# Substitutions in a minibinder against a DUF7344 domain-containing protein

The target was a DUF7344 domain-containing protein, or possibly one domain of it. Its site was a largely helical surface of hydrophobic side chains bordered by charged and polar ones.

Target sequence: METLTLEAEFEPEAVDRILSALAHEHNRSVLNYFRNSSESRASLDDLADHVATEETSSGLESSEQVAVHLHHAGLPKIADAGILDYDPRTKTARNRDHPLLASSELLAVA

Starting binder, 67 residues: SLPNIAFAIRLIRRAVREGDREGVDWFIGLLLILARLEGDPRIIRYAERFAREAMREYERRARARAQ

Computed backbone of the complex, before any changes:
């Protein structure tokens, strides 16, 4: 196990921002999308469609409404935490191999 | 750090109350990483016990909702 990589990505200030980002249900759905995908990039619209499809309890939100929330708040917060890059001009999110998205180490918990 | 461990614990409890399985999975995984980074075996044992108990409580509540 590469503990030095985890320590670098989980310094206290980074962890606070990570926990704040993960507190939002939309953001967890976005991160699950990347965790389960072989692709390193996705458009805002693809992510919004994924999130709208996964929501069951608050299923009053259309993918367009989800896209607005992700663009203005969700994806910027994930990017601030360093988990993804988000370019608001091209509306593209990119996974840079953050340890949270390398699910094998987190999924070792049984 | 201990404050971040406490924060993760609060988020786990909220996810259990709300029936949010993805939240439970995410925050337990993070709790266990943070506990191991602390390096104190007492904290690691506590976090592992807490995680098992939280998942059992989640499952109990989920089963009750299905009835």

At the outset, the binder's first helix lay against target Val15 and Leu19. Its second helix spanned the site from target Phe10 to the polar edge around Arg28 and Asn32.

Each mutant was made from the best binder so far, called the template, and compared with it. All structures and effects were computed, and none was measured by experiment.

## The hydrophobic patch and its margins

Introduced into the starting binder, leucine in place of Asn4 and glutamate in place of Leu37 were a predicted setback. Asn4 had rested on target Val15, and Leu37 on target Phe10. The mutant could not be placed reliably. A charge beside an aromatic ring may have been costly, but the two substitutions were not tested separately.

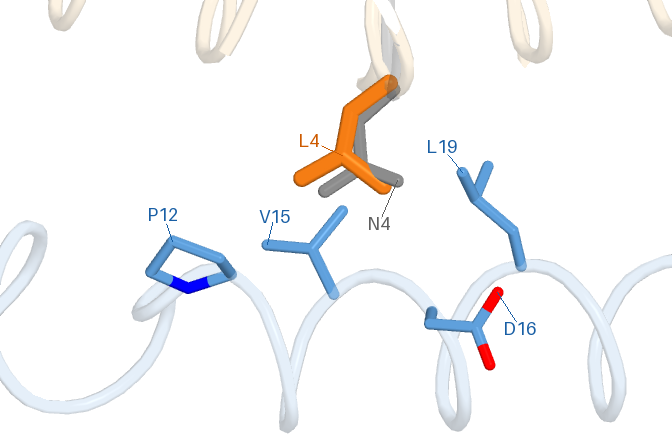
Leucine in place of Asn4, overlaid on the template's pose near target Val15 and Leu19, with the old side chain gray, the new one orange and target residues blue. These views use one predicted model apiece and draw its polar contacts as dashes; some don't hold up in repeat predictions, and the text doesn't count them.

With tryptophan in place of Asn4 and valine in place of Phe27, predicted affinity stayed about where it was. Phe27 had covered target Leu19 and Leu22. One side chain grew while the other shrank, but without a dependable structure it was unclear whether their effects cancelled or were both small.

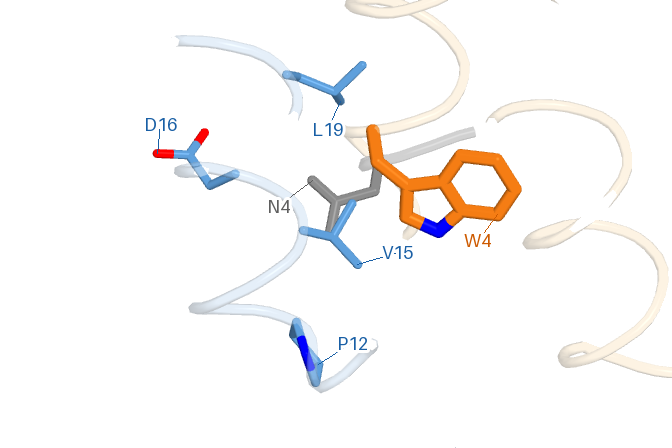
Tryptophan in place of Asn4, near target Pro12, Val15, Asp16 and Leu19.

The mutant with tyrosine in place of Asp20 and phenylalanine in place of Leu30 lost predicted affinity. Asp20 had formed a salt bridge with target Arg28, while Leu30 had fitted against target Phe10 and Leu19. The new arrangement was uncertain, so either the missing charge or crowding by a ring could have been responsible.

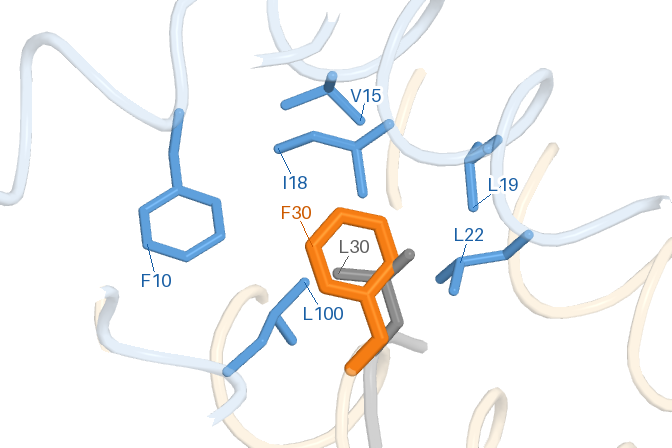
Phenylalanine in place of Leu30, among target Phe10, Ile18, Leu19 and Leu22.

With lysine in place of Glu22 and alanine in place of Ile28, the binder's modelled hold was essentially unchanged. Glu22 had hydrogen-bonded to target Asn32 but lay near the like charge of target Glu54, and Ile28 had only grazed target Val109. Reversing the charge brought no net benefit in this pairing, and no clear pose emerged to explain why.

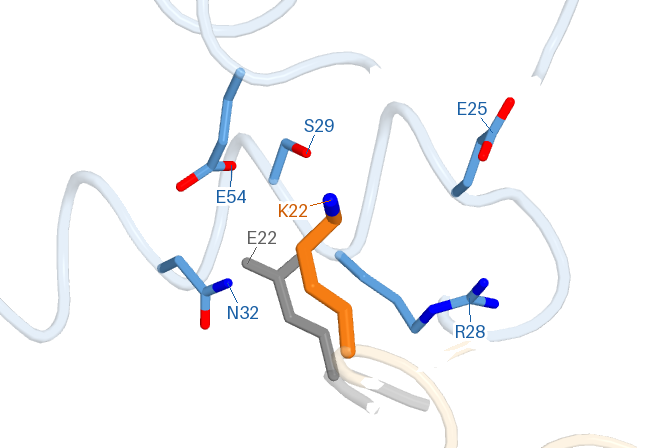
Lysine in place of Glu22, near target Arg28, Asn32 and Glu54.

Binding with valine in place of Leu11 and tyrosine in place of Leu32 appeared unchanged in the prediction. Leu11 had touched target Leu19, whereas Leu32 had no regular partner. Both substitutions seemed tolerated, although their contacts remained unresolved.

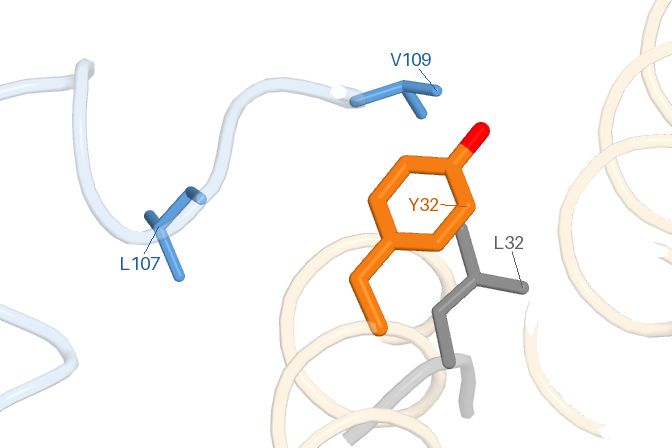
Tyrosine in place of Leu32, near target Leu107 and Val109.

## The polar edge around target Arg28 and Asn32

Introduced together, methionine in place of Asn4 and glutamine in place of Glu22 were neutral for predicted binding. Methionine offered a nonpolar chain to target Val15, and glutamine removed the charge near target Glu54 while keeping the side chain's length. No reliable structure showed what either did. The starting design remained the template.

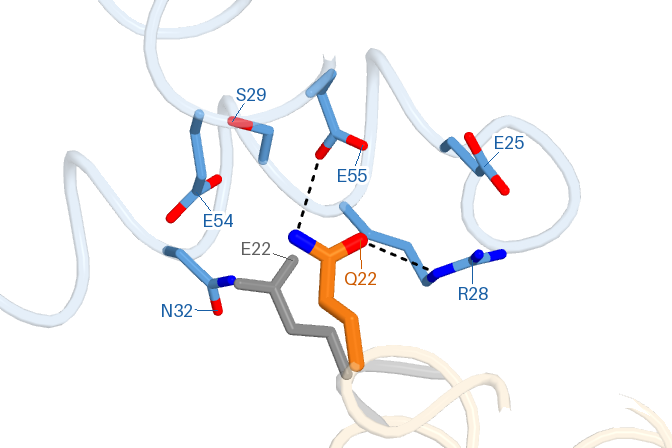
Glutamine in place of Glu22, near target Arg28, Asn32 and Glu54.

With serine in place of Glu22 and arginine in place of Met55, predicted affinity rose sharply. Position 22 gave up its hydrogen bond to target Asn32 for one to target Arg28, and no longer held a negative charge near target Glu54. On the third helix, Arg55 brushed target Val109 and Ala110, where methionine had made no lasting contact.

Since the lysine and glutamine mutants had also removed the acid without gain, serine's small size and hydroxyl may have mattered, though Arg55 could share the credit. This mutant became the template.

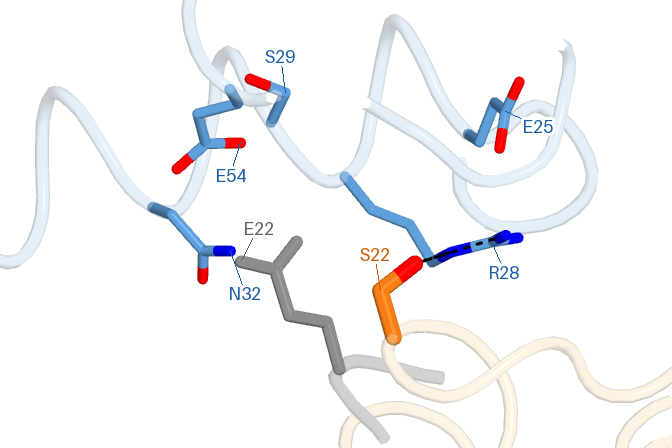
Serine in place of Glu22, near target Arg28, Asn32 and Glu54.

The mutant with isoleucine in place of Asp20 and serine in place of Trp26 showed a large loss of predicted affinity. Trp26 had nestled among target Leu22, Arg28, Leu31, Asn32, Arg35 and Leu100, and hydrogen-bonded to Asn32. Serine presumably left that pocket mostly empty, while isoleucine could not keep the salt bridge to target Arg28. No convincing complex was obtained.

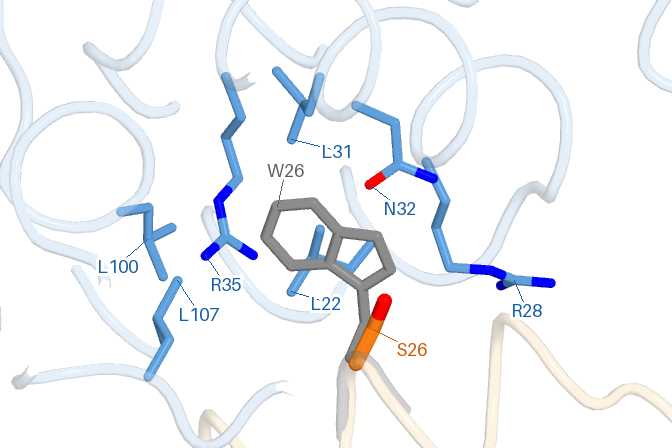
Serine in place of Trp26, overlaid on the template's pose among target Leu22, Leu31, Asn32 and Leu100.

With glutamine in place of Asp20 and lysine in place of Trp26, the modelled hold loosened greatly. The same salt bridge and ring were removed, and the binder's position became uncertain. Lysine is long but lacks a flat face, and its charge probably suited target Arg28 and Arg35 poorly.

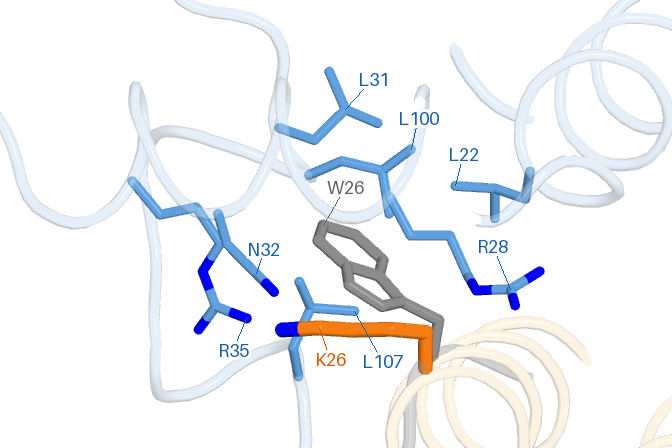
Lysine in place of Trp26, overlaid on the template's pose near target Arg28, Asn32 and Arg35.

Predicted binding with asparagine in place of Gly19 and histidine in place of Trp26 was much reduced, and the pose was ill defined. Gly19 had made no consistent contact, and Asp20 was retained. This suggested that a smaller, more polar ring could not fill the tryptophan's pocket, although losing glycine might also have strained the binder's loop.

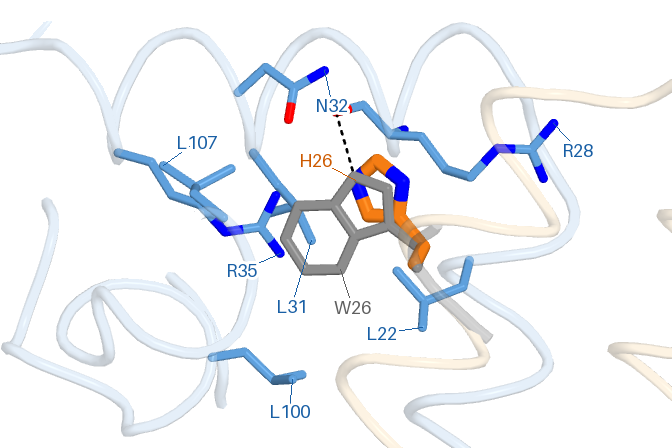
Histidine in place of Trp26, among target Leu22, Leu31, Asn32 and Leu100.

## The two flanks of the second helix

Introduced into the template, proline in place of Asn4 and leucine in place of Gly29 were a predicted improvement. Gly29 had scarcely reached target Leu106, whereas Leu29 lay against target Leu100, Leu106 and Leu107. Pro4 gave up a hydrogen bond to the backbone of target Pro12 and only skimmed Val15, so the added hydrophobic packing of Leu29 seemed the likelier cause.

The binder also shifted. Its Ser22, Ile28 and Leu30 gained packing against target Arg28, Leu107 and Ile18, respectively, while its Trp26, Phe27 and Leu34 lost packing against target Asn32, Leu19 and Val15. Both substitutions were carried forward.

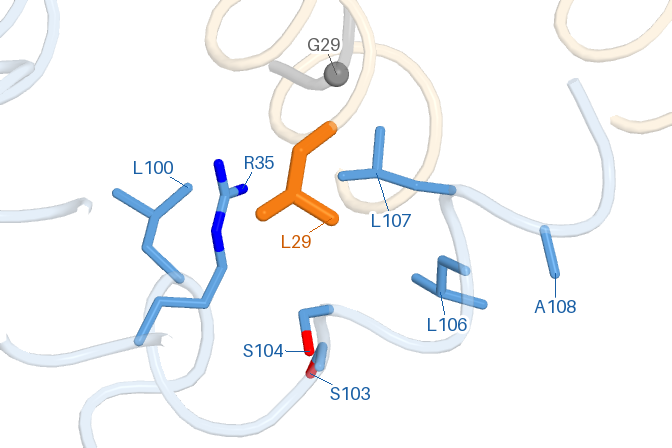
Leucine in place of Gly29, near target Leu100, Leu106 and Leu107.

With arginine in place of Ser22 and glutamine in place of Glu48, predicted affinity fell steeply. Ser22 had sat against target Arg28 and hydrogen-bonded to it, and Glu48 had leaned on target Val109. The new contacts could not be established, but a bulky cation beside target Arg28 plausibly caused crowding and repulsion.

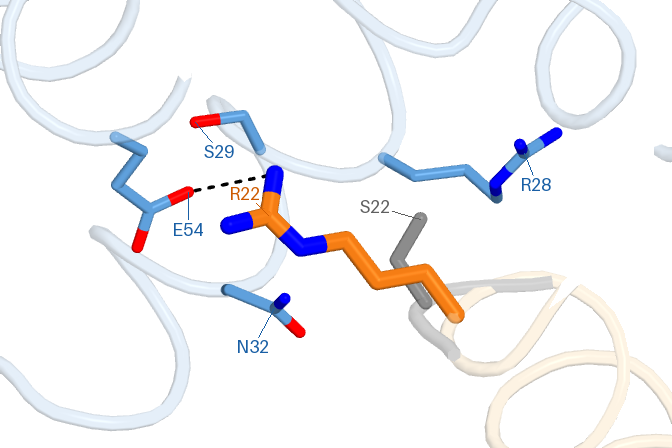
Arginine in place of Ser22, near target Arg28, Asn32 and Glu54.

The mutant with arginine in place of Phe7 and glutamate in place of Asp25 gained predicted affinity. Arg7 preserved the packing against target Leu19 and added a salt bridge to target Asp16. Its hydrocarbon stem and charged tip suited this boundary of the hydrophobic patch and probably explained the gain, since Glu25, like aspartate, made only glancing contact with target Leu107. Binder Pro4 also settled onto target Val15, and binder Leu11 and Phe27 onto target Leu19. This mutant became the template.

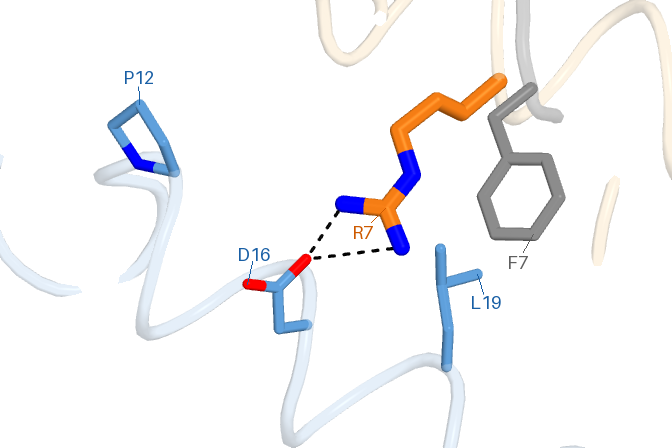
Arginine in place of Phe7, near target Pro12, Asp16 and Leu19.

With glutamate in place of Ser22 and glutamine in place of Trp26, the computed hold loosened severely. The hydroxyl that had bonded to target Arg28 was gone, as was the ring that had filled the adjacent pocket. No trustworthy pose remained. Glutamine can donate a hydrogen bond, as tryptophan had to target Asn32, but probably offered too little nonpolar surface.

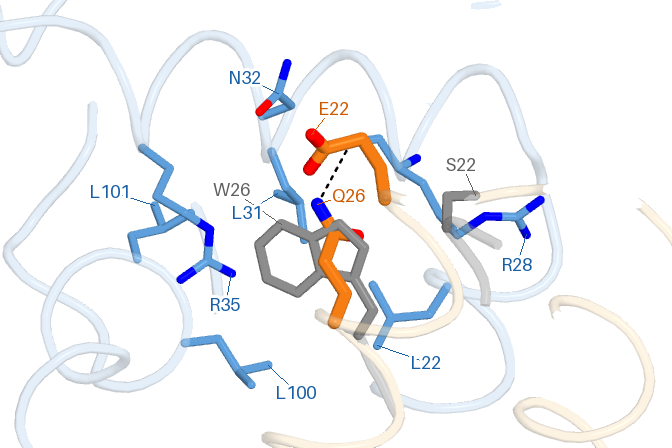
Glutamine in place of Trp26 and glutamate in place of Ser22, near target Leu22, Arg28, Asn32 and Leu100.

## The third helix and the rim of the site

Predicted binding with glutamate in place of Leu32 and methionine in place of Arg55 was reduced. In this template, Leu32 had rested on target Leu106, and Arg55 had lain along target Leu107 and hydrogen-bonded to its backbone. Neither replacement kept a stable contact. Binder Ile28 also lost target Leu107, and binder Leu29 lost both target Leu106 and Leu107. A new contact between binder Ile33 and target Leu107 evidently did not compensate.

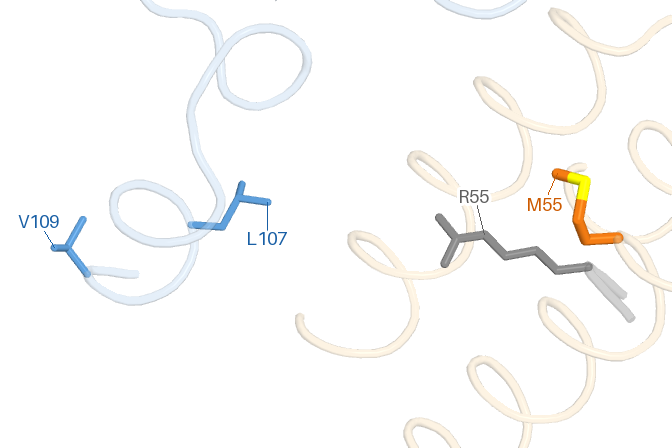
Methionine in place of Arg55, near target Leu107 and Val109.

Introduced into the same template, asparagine in place of Asp20 and glutamine in place of Arg52 were neutral for predicted binding. Asn20 exchanged the salt bridge with target Arg28 for a hydrogen bond, a loss perhaps offset by less repulsion from target Glu25. Gln52 let go of target Ala110, and some packing changed elsewhere with little net effect. Neither substitution was kept.

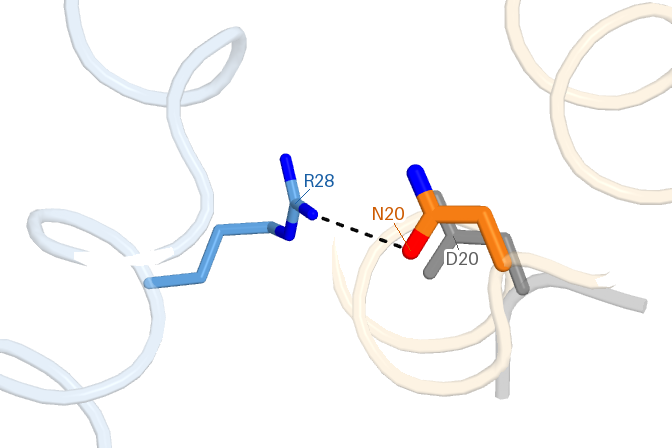
Asparagine in place of Asp20, beside target Arg28.

## The interface as a whole

The best design carried Pro4, Arg7, Ser22, Glu25, Leu29 and Arg55. It was predicted to bind far better than the starting design, and its interface was modelled with confidence.

Final sequence: SLPPIARAIRLIRRAVREGDRSGVEWFILLLLILARLEGDPRIIRYAERFAREARREYERRARARAQ

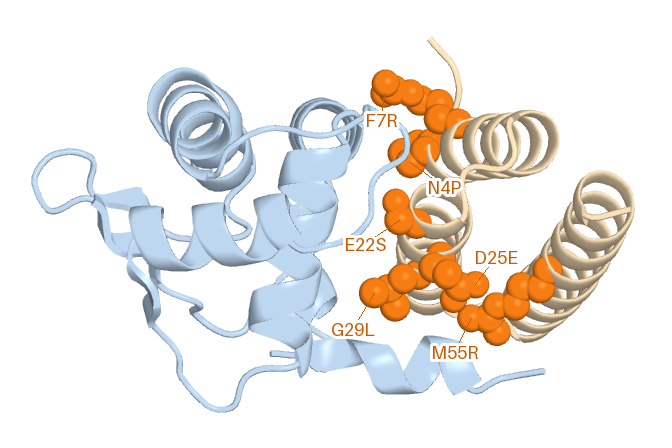
The final complex, with the target pale blue, the binder pale orange and side chains that differ from the start as orange spheres.

The predictions favored a hydrophobic second helix anchored by Trp26, whose broad ring filled a pocket and hydrogen-bonded to target Asn32. Every mutant lacking it fared far worse, although each carried a second substitution. Binder Leu30, Ile33, Leu34 and Leu37 covered target Phe10, while binder Leu29 and Leu32 supplied aliphatic packing around target Leu106.

At the borders, the favored binder had a small hydrogen-bonding residue at position 22 facing target Arg28, arginine at 7 spanning target Leu19 and Asp16, and arginine at 55 reaching the backbone of target Leu107. These preferences were inferred from paired substitutions. Binder position 4 accepted varied side chains, and position 20 tolerated an amide that still bonded to target Arg28. The predictions argued against replacing Trp26, putting a long charged side chain at 22, or exchanging the packing leucines at 32 and 37 for acids.